# Design review: a minibinder against an Actinomycetes peroxiredoxin

The binder covers a patch of loops and helices on a peroxiredoxin from Actinomycetes. Tryptophan, proline, leucine and tyrosine side chains offer nonpolar surface here, alongside a pair of aspartates and several basic residues.

Target sequence: MDGPRVTTGLEPGTPAPNFALPAADGTIVRLSELRGSPVAVVFYPLDWSPGCSVQLELYEQEYDEFASRGIQLLGISVDSIYSHGAWAAVRGIRYPLLSDFQPRGETARAYNVWRDADGHSERAVYLIDADGVIRWAHVSERLKELPDFDELVAALDLVADRQHDDKEVQ

Starting binder, 67 residues: SNLTEAEIVRRLQAYAQSPSDEIREVARELLEAHHHVVTNPEFDEEDVAEIARIADEALQFIKRKLQ

The predicted pose of the binder on its target:
């Protein structure tokens, strides 16, 4: 059902809960194996829905904001790997969409963004630093509310990869 | 494509019976998304039109996979 958010996420400073979720090609993406790189995790309610289309396509169009800062961008929803694969192909999304399908919503629950009555997550974005610690979180007040993108881009600097900046003498 | 919403839903229902796991699950998840949009009062007529357009694009993708 629509309405205000039911869960409010995890606080900055919290270690990001680990996950091991399949991408559309069946490859398992484990958060713990991404240490050394900052990660942006985008929880969204359902593939194909109007708000999710706008958000995920925007992040593809603006992918360089994440990539230029060394940030690995991941989407997470309860949809199957088949839906994610078709969605990515139809909409031209190249960053991984991970399936929180089985057990349903296990990762969304760990991140405190699960909506029991609706069977899907809140709309939320977590920025996780290279050590696996949450540094910024946004949980939308209503399902149709998209995060302000300029605000998100400004927040990316909180986790921007220092190793990316230090790889060569300037 | 100029398919009506009713025609799109009918085609998705047929694909939801496909022996192909990929086609079947995509069709079922599109029907779920459509149902969510049309029954949820947070969504308006523009949202319903948008889910129909999205579903039509997905149907075209499914048709290409059948070739």
């Amino acid at each position: 059902m629509d309405g205000p958010r039911v869960t409010t996420g995890l606080e900055p400073g919290t270690p990001a809960p680990n996950f091991a979720l399949p991408a559309a090609d069946g490859t398992i993406v484990r958060l713990s194996e991404l240490r050394g790189s900052p990660v942006a995790v985008v929880f969204y309610p359902l593939d194909w829905s109007p708000g999710c289309s706008v958000q995920l396509e925007l992040y593809e169009q603006e992918y360089d904001e994440f990539a230029s800062r060394g940030i690995q961008l991941l989407g997470i929803s309860v949809d199957s790997i088949y839906s994610h694969g078709a969605w990515a192909a139809v909409r031209g999304i190249r960053y991984p969409l991970l399936s929180d399908f089985q057990p349903r919503g296990e990762t969304a629950r760990a991140y405190n963004v699960w909506r029991d009555a609706d069977g899907h997550s809140e709309r939320a974005v977590y920025l996780i630093d290279a050590d696996g610690v949450i540094r910024w979180a946004h949980v939308s007040e209503r399902l149709k509310e998209l995060p302000d993108f300029d605000e998100l881009v400004a927040a990316l600097d909180l986790v921007a990869d220092r190793q990316h900046d230090d790889k060569e003498v300037q | 494509s100029n398919l009506t919403e009713a025609e799109i839903v009918r085609r998705l229902q047929a694909y939801a019976q496909s022996p192909s796991d990929e086609i079947r699950e995509v069709a079922r998840e599109l029907l779920e998304a459509h149902h969510h949009v049309v029954t949820n009062p947070e969504f308006d007529e523009e949202d319903v039109a948008e889910i129909a357009r999205i579903a039509d694009e997905a149907l075209q993708f499914i048709k290409r996979k059948l070739q």

The binder's second helix lies across target Tyr82, Ser80, Trp48 and Leu46. The following loop reaches target Lys144, and the third helix runs back past target Pro50 and Trp48 to Val90 and Arg91.

All structures and binding changes here are computed from modelled interfaces, not measured. Each mutant is built on and compared with the baseline, the best design up to that point.

## 1. Binder position 50

The first mutant changes Glu50 to Arg, and the predicted call is reduced binding. Binder Glu50, in the third helix, rests against target Pro50. Arginine reverses the charge and lengthens the side chain, but the mutant cannot be placed reliably on the target, so the cause stays open. The starting design remains the baseline.

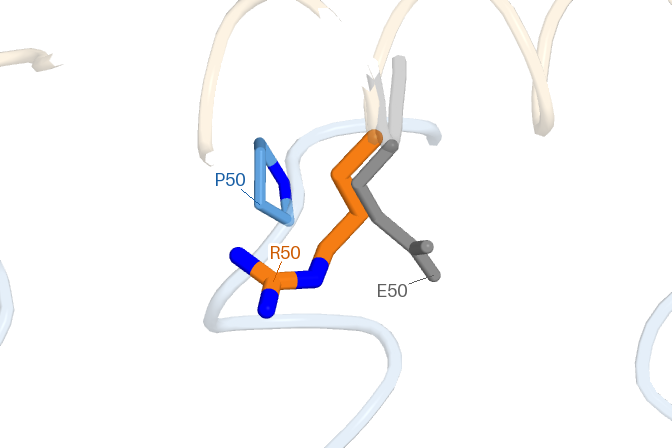
Binder Glu50 to Arg near target Pro50, with the old side chain gray, the new one orange and target residues blue. Throughout, dashed lines are the polar contacts of just the one model drawn; the discussion ignores those that don't recur across predictions.

## 2. Binder position 25

The Glu25 to His mutant is predicted to bind far more avidly than the baseline. On the second helix, glutamate touches only target Tyr82, whereas histidine also reaches Ser80 and Phe101. A largely neutral ring probably suits these aromatic neighbours better than a carboxylate does. Elsewhere, binder His36 gains contact with target His120, and binder Phe61 leaves target Ala89. His25 is carried forward.

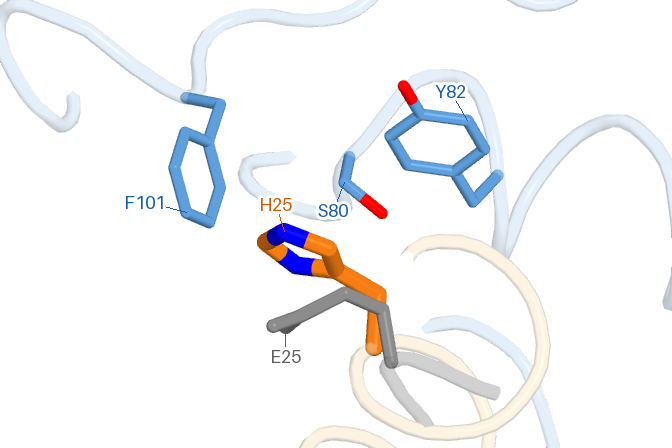
Binder Glu25 to His with target Ser80, Tyr82 and Phe101.

## 3. Binder positions 37 and 51

For Val37 to Leu with Ile51 to Val, predicted binding is greatly weakened relative to the baseline. Binder Val37, in the second helix, grazes target Pro50, while binder Ile51, in the third, skims target Trp48, Ser49 and Pro50. Both replacements sit against Pro50, so the contacts neither explain the loss nor assign it to one substitution. Neither is kept.

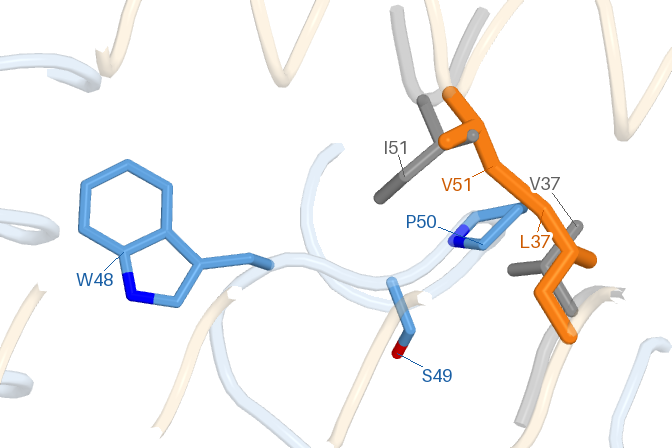
Binder Val37 to Leu and Ile51 to Val with target Trp48, Ser49 and Pro50.

## 4. Binder position 41

Next is Pro41 to Leu, predicted to reduce binding sharply. This loop proline only brushes target Met1, and leucine holds no lasting contact. So little contact is lost that proline's real contribution may be to restrain the backbone between the helices. Pro41 stays.

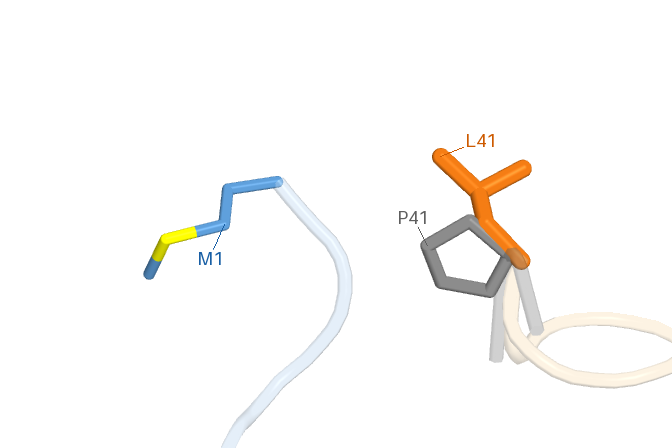
Binder Pro41 to Leu near target Met1.

## 5. Binder position 61

The Phe61 to Ile mutant is expected to bind less avidly than the baseline. From the third helix, phenylalanine spans target Ala86 and Val90, but isoleucine reaches only Val90. Binder His36 also loses target His120. The broad ring probably covers these small nonpolar residues better, and it is retained.

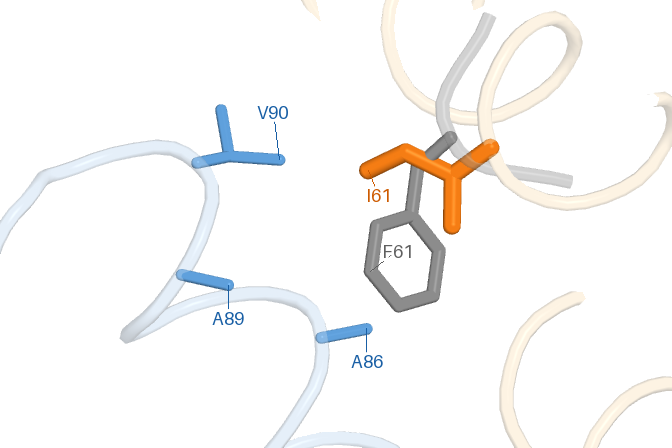
Binder Phe61 to Ile with target Ala86, Ala89 and Val90.

## 6. Binder positions 26 and 29

With Val26 to Ile and Glu29 to His, computed binding is much weaker than the baseline's. Both sit in the second helix. Binder Val26 lightly touches target Trp48, Tyr82, Ser83 and Ala86, while isoleucine settles on Ala86.

Binder Glu29 lies near the like charges of target Asp47 and Asp79, yet hydrogen-bonds to both the backbone and side chain of target Ser80. Histidine bonds to Asp79 instead and touches target Phe101, while binder His25 gains a bond to Ser80. Losing the glutamate's bonds may outweigh the relief of repulsion, though the substitutions are not separated. The pair is dropped.

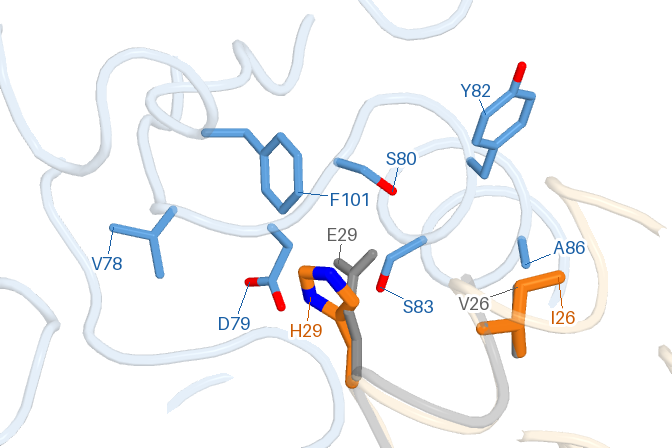
Binder Val26 to Ile and Glu29 to His with target residues including Asp79, Ser80, Ser83 and Ala86.

## 7. Binder positions 32 and 41

This mutant combines Glu32 to Asp with Pro41 to Ala, and the prediction is reduced binding. Binder Glu32, in the second helix, lies against target Leu46 and forms a salt bridge with target Arg104. The shorter aspartate loses the bridge and scarcely reaches Leu46. Alanine brushes target Met1 just as proline does.

Binder Glu29 gains a hydrogen bond to target Ser83, and binder His36 loses target His120. Shorter reach or a looser loop could explain the result, and the baseline stands.

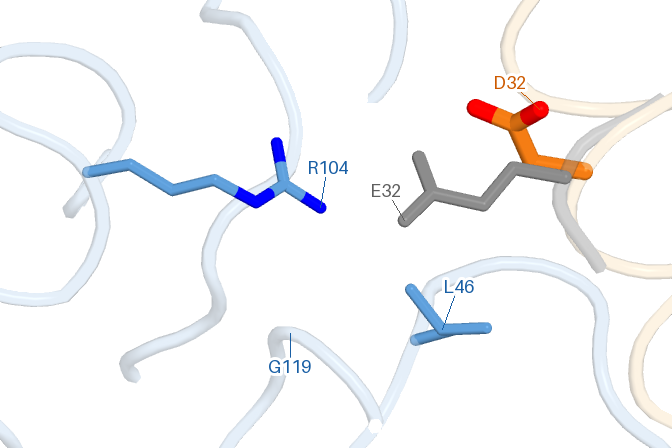
Binder Glu32 to Asp with target Leu46, Arg104 and Gly119.

## 8. Binder positions 40 and 61

The mutant carrying Asn40 to Leu and Phe61 to Ile is predicted to bind far less avidly than the baseline. Binder Asn40, in the loop, grazes target Asp2 and Leu143, and binder Phe61 covers target Ala86 and Val90. No dependable complex emerges for the mutant. Ile61 alone costs less, which suggests that the loop leucine adds to the harm. Both are set aside.

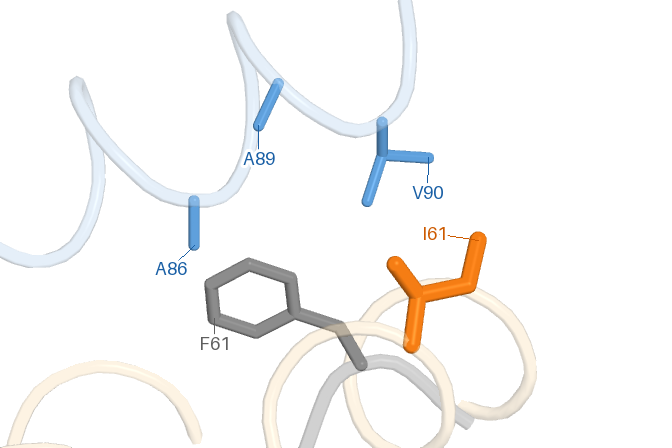
Binder Phe61 to Ile, laid onto the earlier design's pose, with target Ala86, Ala89 and Val90.

## 9. Binder positions 22 and 36

For Glu22 to Gln with His36 to Tyr, predicted binding is essentially unchanged. Both lie in the second helix, and binder position 22 meets target Tyr82 with or without its charge. Binder His36 touches target Leu46 and hydrogen-bonds to target His120. Tyrosine keeps Leu46 but exchanges His120 for target Pro45, Ser49 and Leu143, possibly an even trade. The baseline is retained.

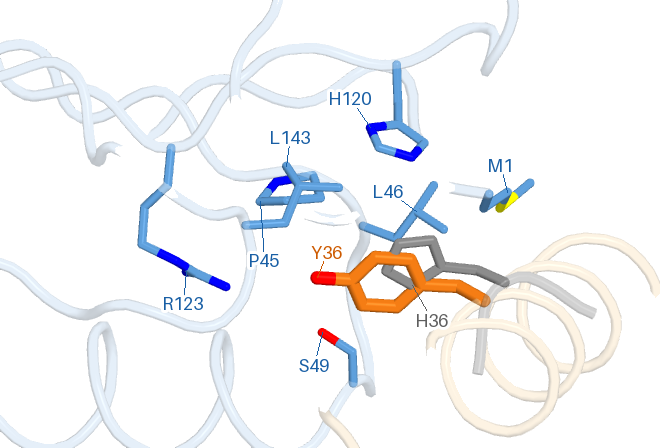
Binder His36 to Tyr with target residues including Pro45, Leu46, Ser49, His120 and Leu143.

## 10. Binder positions 8 and 25

Here Ile8 to Thr accompanies His25 to Tyr, and the predicted call is reduced binding. Binder position 8, in the first helix, has no persistent target contact in either form. Tyrosine meets the same target residues as histidine: Ser80, Tyr82 and Phe101. Binder Phe61 shifts from target Ala86 to Ala89, and binder His36 loses target His120.

The larger ring may displace the binder, or threonine may loosen its fold. Neither is adopted.

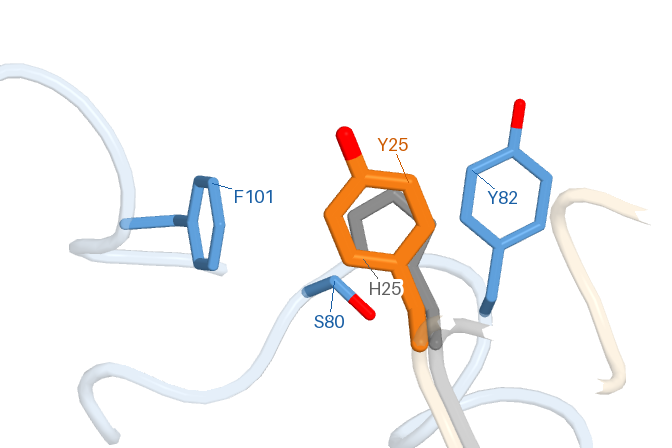
Binder His25 to Tyr with target Ser80, Tyr82 and Phe101.

## 11. Binder positions 40 and 42

The mutant with Asn40 to Val and Glu42 to Trp is expected to bind much less avidly than the baseline. Binder Asn40 makes only glancing contacts, but binder Glu42 lies against target Gly3, Arg142 and Lys144, forming a salt bridge with Arg142. Tryptophan cannot supply that charge, and valine may suit the loop poorly. With no trustworthy placement for the mutant, both ideas remain conjecture. The loop stays as it is.

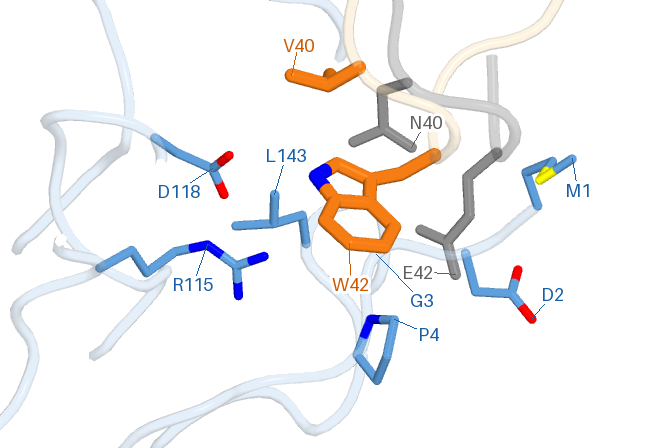
Binder Asn40 to Val and Glu42 to Trp with target residues including Met1, Asp2, Gly3 and Leu143.

## 12. Binder positions 29 and 43

With Glu29 to Tyr and Phe43 to Ile, modelled binding falls far below the baseline's. Binder Glu29 hydrogen-bonds to target Ser80, and binder Phe43, in the loop, leans on target Lys144. Removing either the carboxylate or the loop's ring could matter, but the mutant's position on the target is too uncertain to tell. Neither is carried forward.

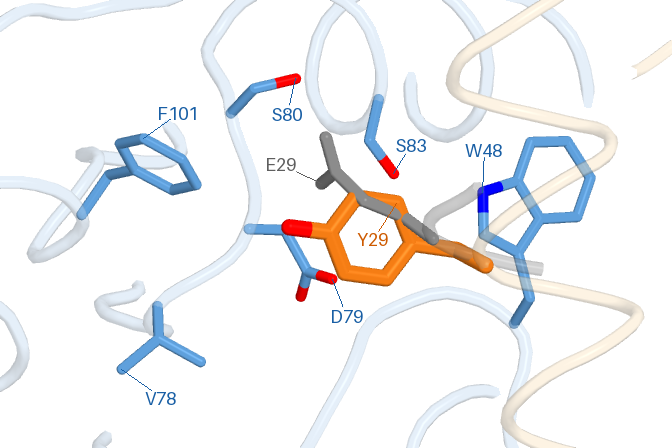
Binder Glu29 to Tyr with target residues including Trp48, Asp79, Ser80 and Ser83.

## 13. Binder positions 29 and 30

Next comes Glu29 to Asp with Leu30 to Gln, predicted to reduce binding. Aspartate preserves the hydrogen bonds to target Ser80, though it packs less against that residue and remains near target Asp79. Glutamine, like leucine, touches target Trp48, but brings a polar amide to the ring. Binder Ile54 gains target Pro50, while binder His36 loses target His120. Either substitution could be responsible, and both are dropped.

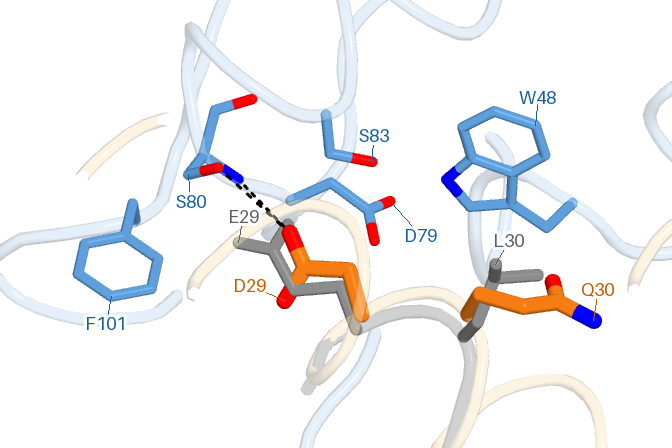
Binder Glu29 to Asp and Leu30 to Gln with target Trp48, Asp79, Ser80, Ser83 and Phe101.

## 14. Binder position 37

The Val37 to Ile mutant is predicted to bind less avidly than the baseline. Isoleucine turns a light touch on target Pro50 into fuller contact, and binder Ile54 also reaches Pro50. These gains do not explain the loss. Crowding is plausible and would also fit the earlier Leu37 mutant. Val37 stays.

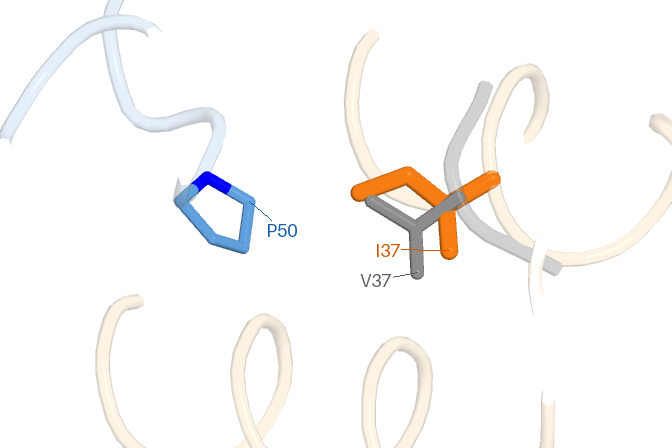
Binder Val37 to Ile beside target Pro50.

## 15. Binder positions 36 and 51

For His36 to Met with Ile51 to Ser, predicted binding is improved relative to the baseline. Methionine lies against target Leu46 and His120 without histidine's hydrogen bond. Serine rests on target Pro50, which isoleucine only skims, and binder Ile54 joins it there.

A flexible nonpolar chain may suit Leu46, and less bulk at binder position 51 may let the third helix settle, but neither effect is isolated. Both substitutions enter the baseline.

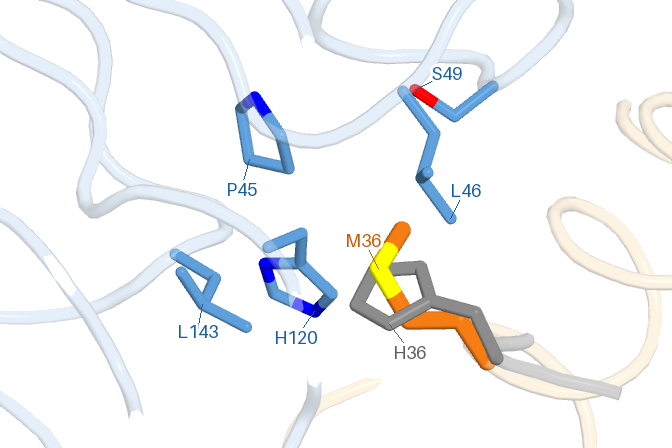
Binder His36 to Met with target Pro45, Leu46, Ser49, His120 and Leu143.

## 16. Binder positions 26 and 30

This mutant pairs Val26 to Ile with Leu30 to Ala, and the predicted call is enhanced binding. Isoleucine firms up valine's faint contacts with target Tyr82 and Ala86, while alanine still touches target Trp48. Binder Glu42 loses a hydrogen bond to the backbone of target Lys144.

Adding bulk on one helical turn and removing it on the next may improve the fit, though the credit belongs to the pair. The result also hints that His29 is the liability in the earlier Ile26 mutant. Ile26 and Ala30 are carried forward.

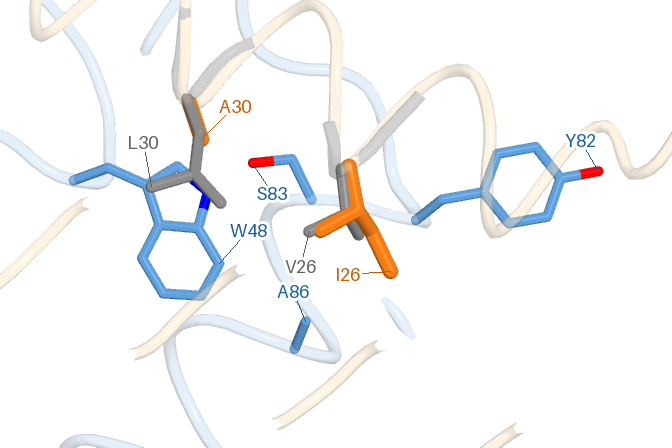
Binder Val26 to Ile and Leu30 to Ala with target Trp48, Tyr82, Ser83 and Ala86.

## 17. Binder position 51

The Ser51 to Ala mutant is expected to bind about as the baseline does. Both side chains rest on target Pro50, and binder Asn40 gains contact with target Asp2. The serine hydroxyl therefore appears dispensable. The baseline keeps Ser51.

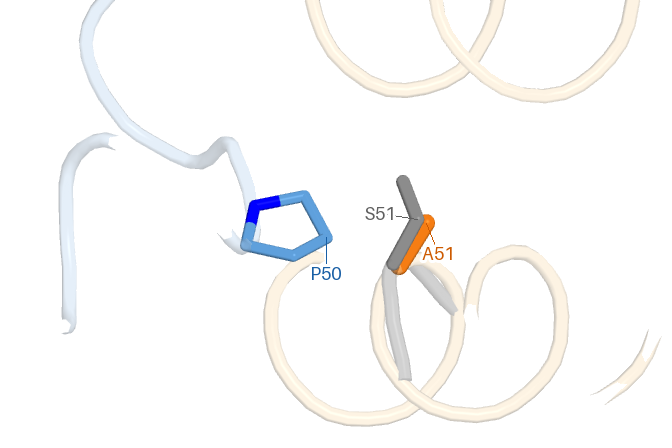
Binder Ser51 to Ala beside target Pro50.

## The top-ranked design

Mutant 16 ranks highest, with a confidently modelled interface and far better predicted binding than the start. It carries Glu25 to His, Val26 to Ile, Leu30 to Ala, His36 to Met and Ile51 to Ser.

Final sequence: SNLTEAEIVRRLQAYAQSPSDEIRHIAREALEAHHMVVTNPEFDEEDVAESARIADEALQFIKRKLQ

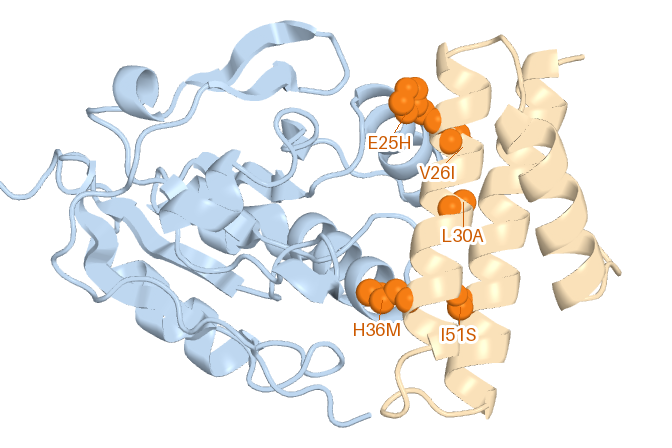
The whole final complex, with the target pale blue, the binder pale orange and side chains that differ from the start as orange spheres.

## What this target wants from a binder

The predictions most clearly favor histidine at binder position 25, facing target Ser80, Tyr82 and Phe101. They also favor two pairs: binder Ile26 with Ala30 over target Tyr82, Ala86 and Trp48, and binder Met36 on target Leu46 and His120 with a small serine or alanine at binder position 51. Binder Ala33, Ile54 and Ala58 complete the cover of Trp48, although they are not varied. At binder position 61, phenylalanine is preferred to isoleucine over target Ala86 and Val90.

The favored design keeps binder Glu29 bonded to target Ser80 despite the nearby acids. Binder Glu32, Glu42, Asp47 and Glu57 form salt bridges with target Arg104, Arg142, Lys144 and Arg91, respectively, though none is tested alone.

On the binder, the predictions argue against arginine at position 50, enlarging Val37 and replacing Pro41. Paired substitutions also caution against rings at position 29, a shorter acid at 32, and hydrophobic replacements at loop positions 40 and 42.